Researcher: This site mixes exposed hydrophobic side chains with acids, an arginine and open backbone groups, so a binder has to cover the greasy patches without stranding the polar ones. The target is a HicB-like antitoxin of toxin-antitoxin system domain-containing protein.

Its sequence is: MQFNIIIEKDEDGWFVASVPALPGCHTQAQGMDDLLERIHEAIELYIDVQGVPSSDMVRSFVGVQIIDVETS

The starting antibody Fv, numbered sequentially along each chain, is: VH: EVKLEESGGGLVQPGGSMKLSCATSGFAFYIFDMDWVRQSPEKGLEWVAEIREKDYGYATYYAESVKGRFTISRDDSKRRVYLQMNTLRAEDTGIYYCTGAHNLIPGFEYWGQGTLVTVSA VL: DVVMTQTPLSLPVSLGNQASISCRSSQSLVYSRGNNFLHWYLQKPGQSPKLLIYKASKRASGVPDRFSGSGSGTDFTLKISRVEAEDLGVYFCSQSYQLPYTFGSGTKLEIK

Modelled complex:
């Protein structure tokens, strides 16, 4: 089963991975290779404890887009 | 460098109130559930309270011995955790640690240095 | 509440020897895929606890490989293959399987 992940870098230099389909499934790492291993393990642990969430709506991944919006 | 720094401890009389603060830096605070754990010679290490991170709705949980008297809160913008302690009792005496966990490492990954709370008549 | 029982309470050991500490829980701490919510901490003199082992067998960042954890369900063991002077302190097990989270009473490692 495939899961999309969102990877961001915080102001302290940590890479943070989150899994949108699994609310609360995240981890951090100092390097990308370590992060990918850690998020894979975090997903497995999440499923063991909480199960795989089901959805009434079927959606296919298309992409991620960064959009700039003026806020002031 | 990961830092958790507790403050606000001290001497207080039974029935008094005190608010502990924990300043954090050097890790992605917003993905962590944050906890208070206390330590005393009589009871050893004792979990006190937890506040879950945003994806769990900031849900709060308390040990039975402190429920109704203590309130845990967090401020994600300041990367701080708080413990408001009311109606303090002698058995609340101990060193209070700020600590945190996230879903990959569900044990307490980071610990502060602790702040001493003494409840004495 | 889950009761955590550690043995021994005091463990004198010569430098370079193996040390072994037992932790037993009053109920199972394992999920169906084998994840045990049992953790080990070391509190060195004058310091706060630090995580050594999480989920029974996984070493925390920066923990030397002479530390190993094993066990599942209700019986868990922490081993130190070659005890060094810096290993002095009190070792705690804990569970985060269910609230309230609980700790063992500790094992004091003493270097001869």
């Amino acid at each position: 089963m495939q899961f999309n992940i969102i990877i961001e870098k915080d102001e302290d230099g940590w890479f943070v991975a989150s899994v949108p389909a699994l609310p609360g499934c995240h981890t951090q790492a100092q390097g990308m290779d370590d992060l990918l291993e850690r998020i894979h393990e975090a997903i497995e642990l999440y499923i063991d404890v909480q199960g795989v969430p089901s959805s009434d709506m079927v959606r296919s991944f298309v992409g991620v887009q960064i959009i700039d919006v003026e806020t002031s | 460098e990961v830092k958790l720094e507790e403050s606000g401890g001290g001497l207080v009389q039974p029935g008094g109130s005190m608010k502990l603060s924990c300043a954090t830096s050097g890790f992605a605070f917003y993905i962590f559930d944050m906890d208070w754990v206390r330590q005393s010679p009589e009871k050893g290490l004792e979990w006190v309270a937890e506040i879950r991170e945003k994806d769990y709705g900031y849900a709060t949980y308390y040990a039975e011995s402190v429920k109704g008297r203590f309130t845990i809160s967090r401020d994600d913008s300041k990367r701080r955790v708080y413990l408001q302690m009311n109606t303090l009792r002698a058995e609340d005496t101990g060193i209070y640690y700020c600590t945190g966990a996230h879903n990959l490492i569900p044990g307490f990954e980071y610990w502060g240095q602790g702040t001493l709370v003494t409840v004495s008549a | 509440d889950v009761v955590m029982t550690q043995t021994p309470l005091s463990l004198p050991v010569s430098l370079g020897n193996q040390a072994s500490i037992s932790c037993r829980s009053s109920q199972s701490l394992v999920y169906s895929r084998g994840n045990n919510f049992l953790h080990w901490y070391l509190q060195k003199p004058g310091q706060s606890p630090k995580l050594l082992i999480y989920k029974a067998s996984k070493r925390a960042s920066g923990v030397p490989d002479r530390f190993s954890g094993s066990g599942s369900g209700t019986d868990f063991t922490l081993k130190i293959s070659r005890v060094e002077a810096e290993d002095l302190g009190v070792y705690f097990c804990s569970q985060s399987y269910q609230l309230p989270y609980t700790f063992g009473s500790g094992t004091k490692l003493e270097i001869k």

Modeller: Every structure and outcome here comes from prediction, with no binding measured. I call binder residues heavy or light. The heavy chain covers the target's strands around W14 and H26 and reaches the helix at R38, while the light chain follows that helix toward V49.

Researcher: Would you expect heavy Y56L to help engage the target?

Modeller: Yes, it is predicted to help, and it carries forward. This CDR-H2 tyrosine lies against target G24 and hydrogen-bonds to Q50. Leucine gives up the bond but keeps the packing, so a compact hydrophobic group may suit this loop better. Heavy Y30 also gains contact with target V16, while heavy D55 stops packing against G24.

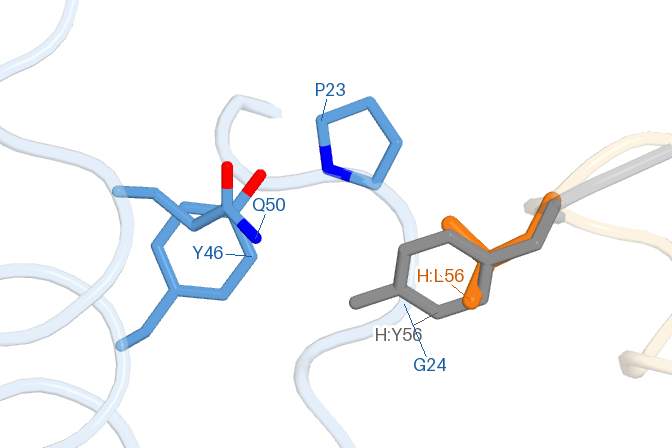
Heavy Y56L near target P23, G24, Y46 and Q50, with the old side chain gray, the new one orange and target residues blue. These views use one predicted model apiece and draw its polar contacts as dashes; the discussion ignores those that don't recur across predictions.

Researcher: Is heavy E53D/H102G with light Y31H/L99Y stronger, weaker or unchanged?

Modeller: Weaker, by prediction. Heavy D53 still bonds to target H26, light H31 still covers D48 and V49, and light 99 has no stable contact either way. Glycine at heavy 102 removes a hydrogen bond and packing with target T27, a plausible cause, though four swaps share the result.

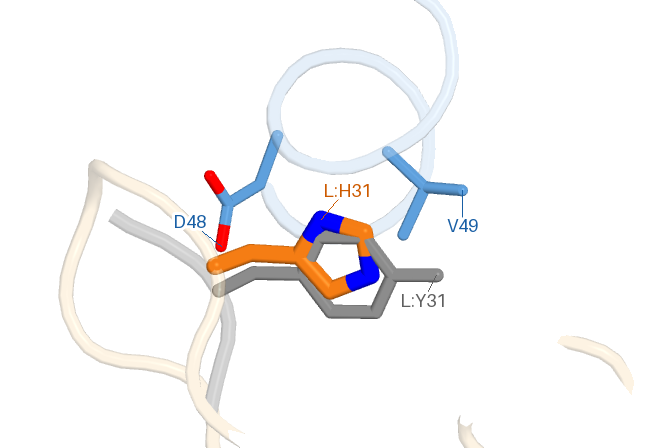
Light Y31H beside target D48 and V49.

Researcher: Gain, loss or neutral for heavy Y30R/D55S?

Modeller: A predicted gain, and both swaps stay. In CDR-H1, arginine trades packing on target V16 for a salt bridge with E8. Serine keeps the aspartate's hydrogen bonds to target H26 and the G24 backbone, while heavy L56 takes over contact with P23. Both swaps make the binder less negative, which may suit this acidic target.

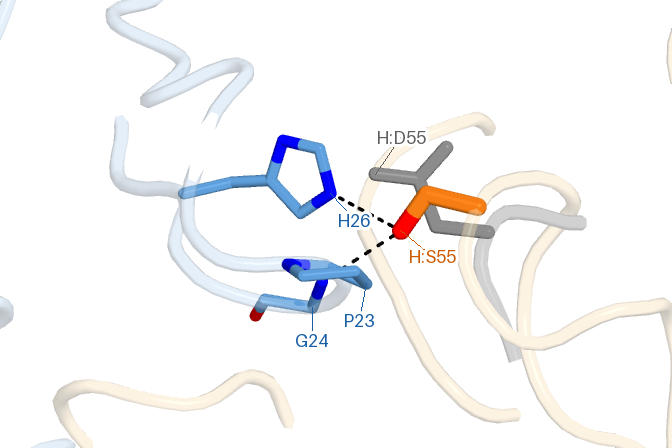
Heavy D55S beside target P23, G24 and H26.

Researcher: Is heavy G26Y/Y110S expected to raise affinity?

Modeller: No, a large decrease is expected. Heavy G26 makes backbone hydrogen bonds to target D12 and W14, and tyrosine loses both, perhaps because the loop shifts to accommodate a ring. Serine at heavy 110 drops the bond to target Q28, and heavy A28 and F32 stop packing there too.

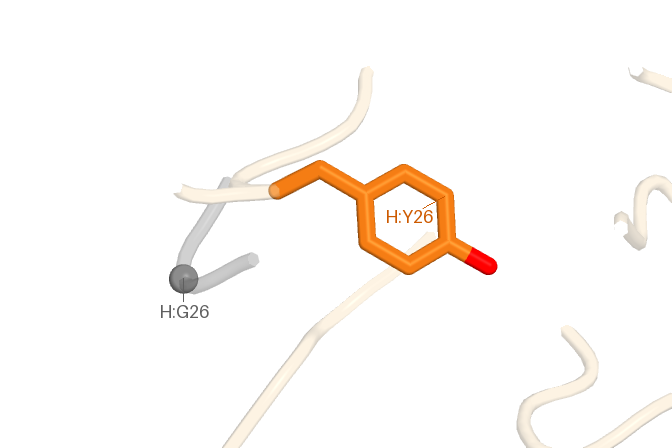
Heavy G26Y, with the old binder laid onto the new pose and no target residue near enough to draw.

Researcher: What does heavy I31V do to the complex?

Modeller: It weakens it in the prediction. Isoleucine spans target V16, H26 and T27 on the strands. Valine, one carbon smaller, no longer reaches T27, suggesting that the fit here is precise.

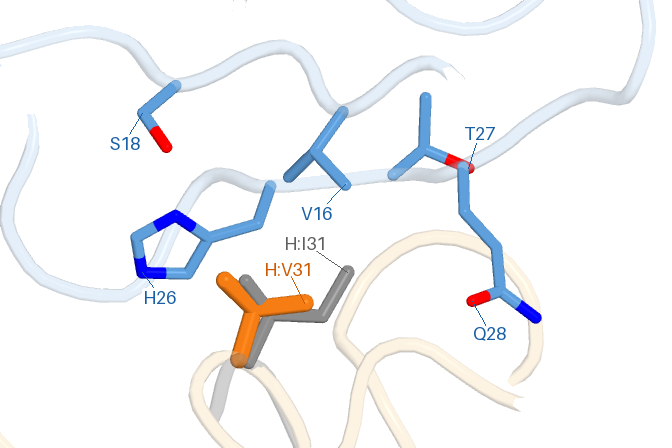
Heavy I31V among target V16, S18, H26, T27 and Q28.

Researcher: Can I order heavy H102E/N103F with light L29V/A60L without losing binding?

Modeller: Predicted binding improves, and all four swaps join the best design so far. In CDR-H3, glutamate keeps the histidine's contacts with target T27 and adds a salt bridge to R38. Phenylalanine extends the asparagine's packing on target C25 and A42 to L45 and Y46, covering more hydrophobic surface. Neither light position makes steady contact, so the heavy pair is the likelier source.

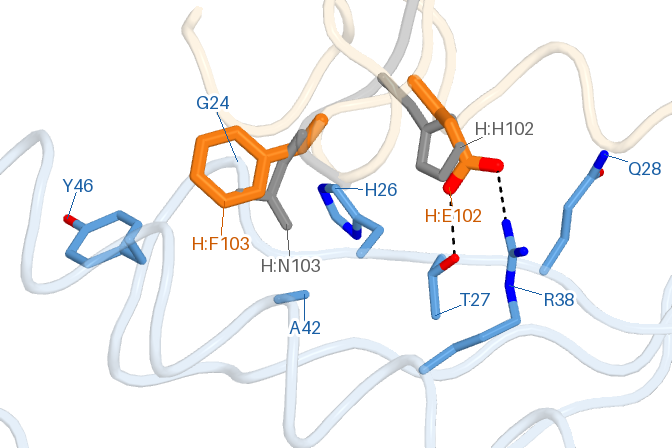
Heavy N103F and H102E near target H26, T27, R38, A42 and Y46.

Researcher: Should heavy F103T help engagement?

Modeller: No, it is predicted to hinder it. Threonine keeps target C25 and A42 and adds hydrogen bonds to the G24 and H26 backbone, but loses L45 and Y46. Hydrophobic coverage seems worth more here than those bonds.

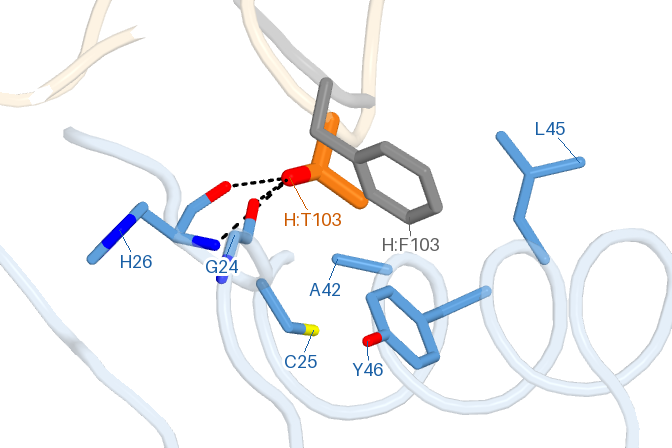
Heavy F103T among target G24, C25, H26, A42, L45 and Y46.

Researcher: Which bin takes heavy S55D with light Y31N: stronger, weaker or no change?

Modeller: Much weaker, as modelled. Aspartate keeps the bond to target G24 but loses the one to H26, and neighboring heavy L56 comes off P23 and G24. In CDR-L1, asparagine only grazes target D48 and V49, which tyrosine covers. Two separate patches suffer, so I cannot divide the blame.

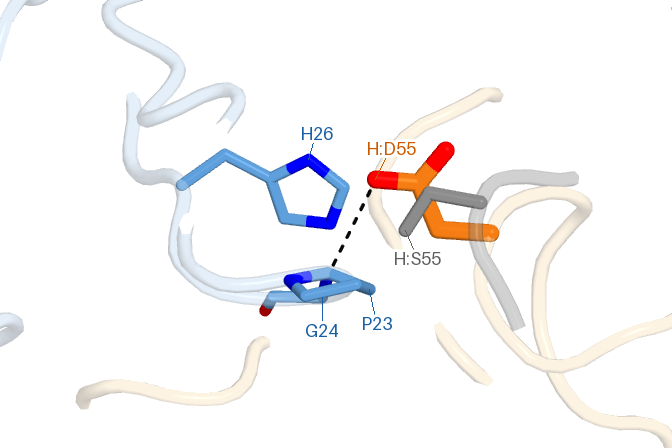
Heavy S55D beside target P23, G24 and H26.

Researcher: How would you label heavy L104K with light Y31K?

Modeller: As a predicted loss. Heavy L104 nestles among target T27, R38, E41 and A42. Lysine forms a salt bridge with E41, but loses T27 and sits near the positive R38, which may offset the attraction. The light-chain lysine retains target D48 but leaves V49.

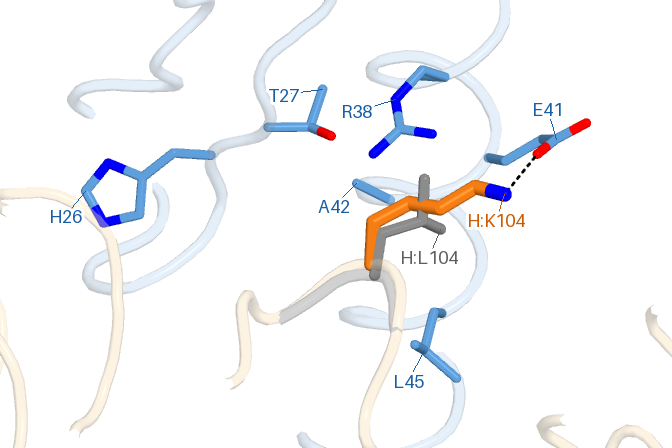
Heavy L104K near target T27, R38, E41 and A42.

Researcher: Is an affinity increase expected from heavy I31L?

Modeller: No, the computed drop is large. Leucine still touches target V16, H26 and T27, so its own contacts don't explain it. Its different branching may nudge the pose, since heavy G26 loses its bond to target D12, heavy S55 its bond to H26, and heavy E102 its packing on T27.

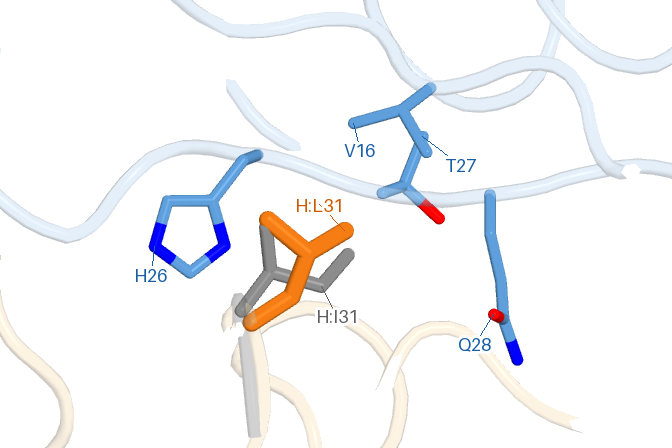
Heavy I31L beside target V16, H26, T27 and Q28.

Researcher: How does heavy S55G/L104E/Y110S with light Y31H affect the strength of the complex?

Modeller: It is predicted to weaken it greatly. Glycine removes the serine's bonds to target G24 and H26, and heavy S110 cannot reach Q28. Heavy E104 pairs with target R38 but lies near the negative E41 and loses most of leucine's packing. Light H31 keeps the tyrosine's partners. Several losses could be adding up.

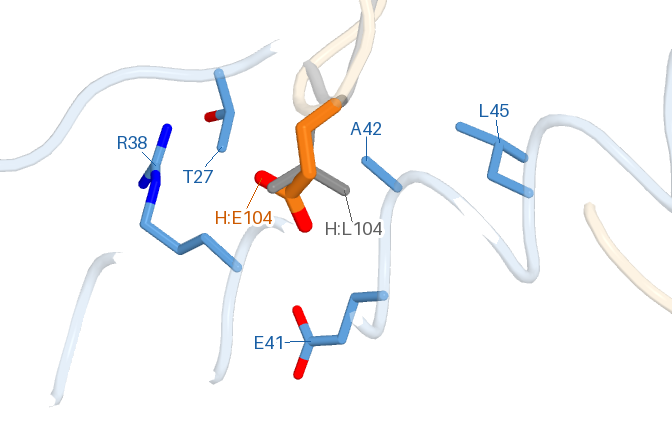
Heavy L104E near target T27, R38, E41 and A42.

Researcher: Can I order heavy Y110T without worrying about binding?

Modeller: Predicted binding holds about steady, so the tyrosine stays. Threonine loses the hydrogen bond to target Q28, and heavy E102 packs less on T27. That bond looks dispensable, hinting that the other swaps matter more in the designs containing heavy Y110S.

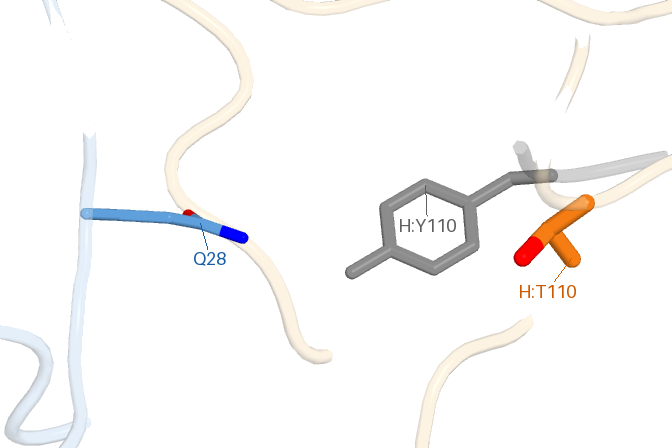
Heavy Y110T with target Q28.

Researcher: Would heavy A28H/I31L/L104N with light Y31F help engagement?

Modeller: No, it is predicted to hinder it severely. Histidine gains contacts with target D10 and W14 but loses the backbone bond to Q28. Heavy L31 misses target T27, and heavy N104 bonds to T27 while leaving R38 and E41. Light F31 packs as tyrosine does. Heavy G26's bonds and heavy R30's salt bridge also vanish. Heavy I31L is costly even alone, so it may explain much of this.

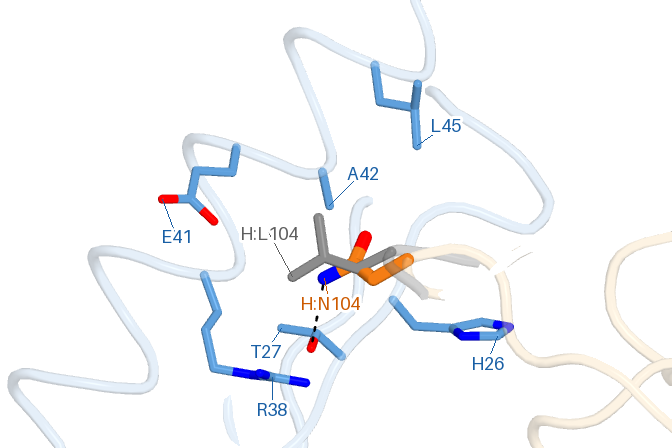
Heavy L104N near target T27, R38, E41 and A42.

Researcher: Stronger, weaker or unchanged for heavy F27L with light K55D?

Modeller: Weaker, in the model. Heavy 27 only brushes target D10, D12, W14 and Q28 with either side chain, and light 55 loses just a faint contact with L45. Heavy Y110's bond to target Q28 goes too, but these contacts offer little explanation. Possibly the phenylalanine supports its loop, or aspartate is unwelcome near the acidic helix.

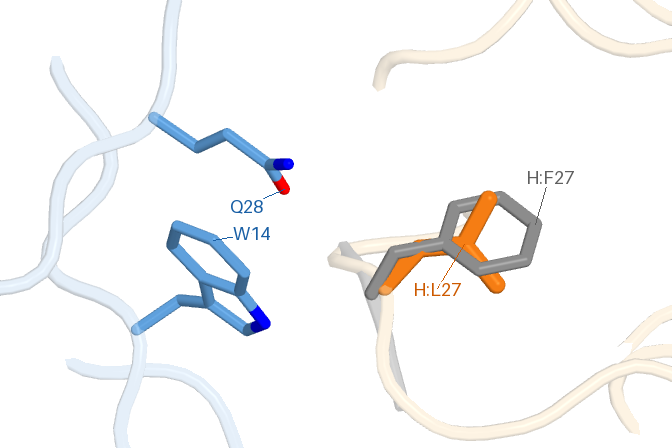
Heavy F27L near target W14 and Q28.

Researcher: Is heavy G26Y/F103W with light F37L/K55M a gain, a loss or neutral?

Modeller: A large predicted loss. Tryptophan keeps phenylalanine's partners, adds target V49 and bonds to the A42 backbone. However, light L37 loses the packing on target L45 and V49, and heavy Y26 keeps the bond to W14 but not D12. Light 55 remains marginal. With so much changing, tryptophan cannot be judged alone.

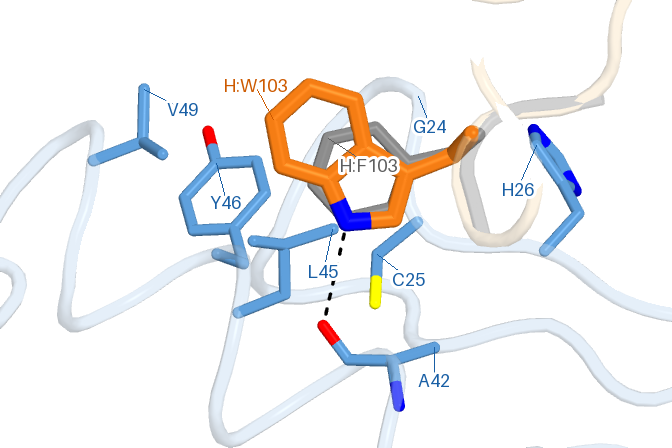
Heavy F103W among target C25, A42, L45, Y46 and V49.

Researcher: Should affinity rise with heavy L104E and light S32I?

Modeller: No, a decrease is expected. Glutamate bonds to the target A42 backbone, but gives up leucine's contacts with T27 and R38 and sits by the like-charged E41. Isoleucine keeps the backbone bond to target D48 but lacks serine's hydroxyl for the second bond. Either swap could be responsible.

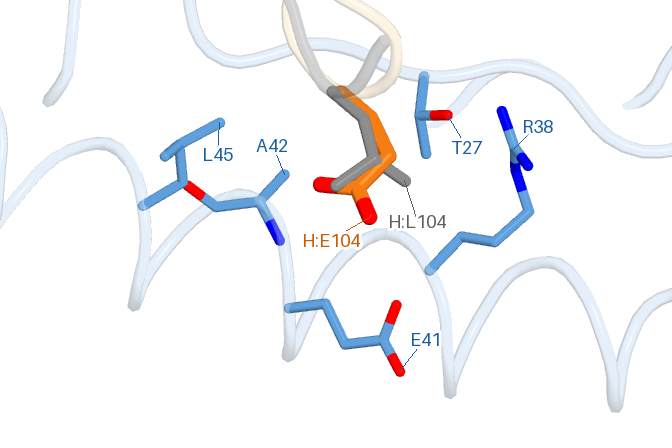
Heavy L104E near target T27, R38, E41, A42 and L45.

Researcher: Which design is best overall?

Modeller: The one with heavy Y30R/D55S/Y56L/H102E/N103F and light L29V/A60L. It is predicted to bind far better than the start, with a confidently modelled interface.

Its sequence is: VH: EVKLEESGGGLVQPGGSMKLSCATSGFAFRIFDMDWVRQSPEKGLEWVAEIREKSLGYATYYAESVKGRFTISRDDSKRRVYLQMNTLRAEDTGIYYCTGAEFLIPGFEYWGQGTLVTVSA VL: DVVMTQTPLSLPVSLGNQASISCRSSQSVVYSRGNNFLHWYLQKPGQSPKLLIYKASKRLSGVPDRFSGSGSGTDFTLKISRVEAEDLGVYFCSQSYQLPYTFGSGTKLEIK

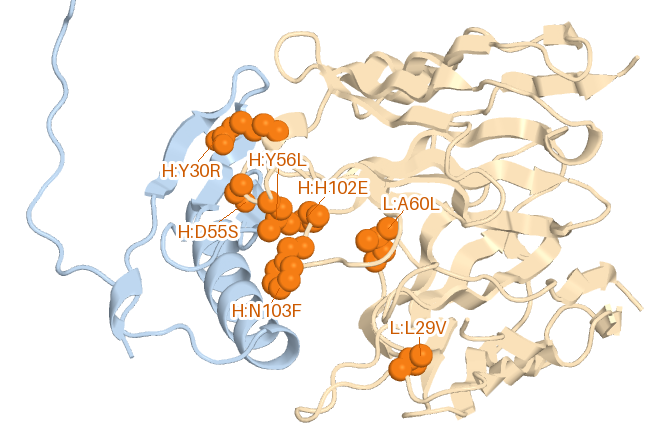
The final complex, with the target pale blue, the binder pale orange and side chains that differ from the start as orange spheres.

Researcher: What does this target want from a binder?

Modeller: The predictions favor well-fitted hydrophobic side chains in the heavy chain: isoleucine at 31 on the target's strands, leucine at 56 on its P23–G24 loop, and phenylalanine at 103 reaching L45 and Y46. Single swaps support each.

Combined swaps give less certain support to heavy R30 and E102 opposite target E8 and R38, a small hydrogen-bonding serine at heavy 55, glycine at heavy 26 and leucine at heavy 104. They also favor keeping light Y31, S32 and F37 around target L45, D48 and V49. Heavy Y110's hydrogen bond appears optional.

The predictions argue against shortening or rebranching heavy 31, trading the ring at heavy 103 for a small polar group and, more tentatively, putting bulk at heavy 26 or either charge at heavy 104, between the target's oppositely charged R38 and E41.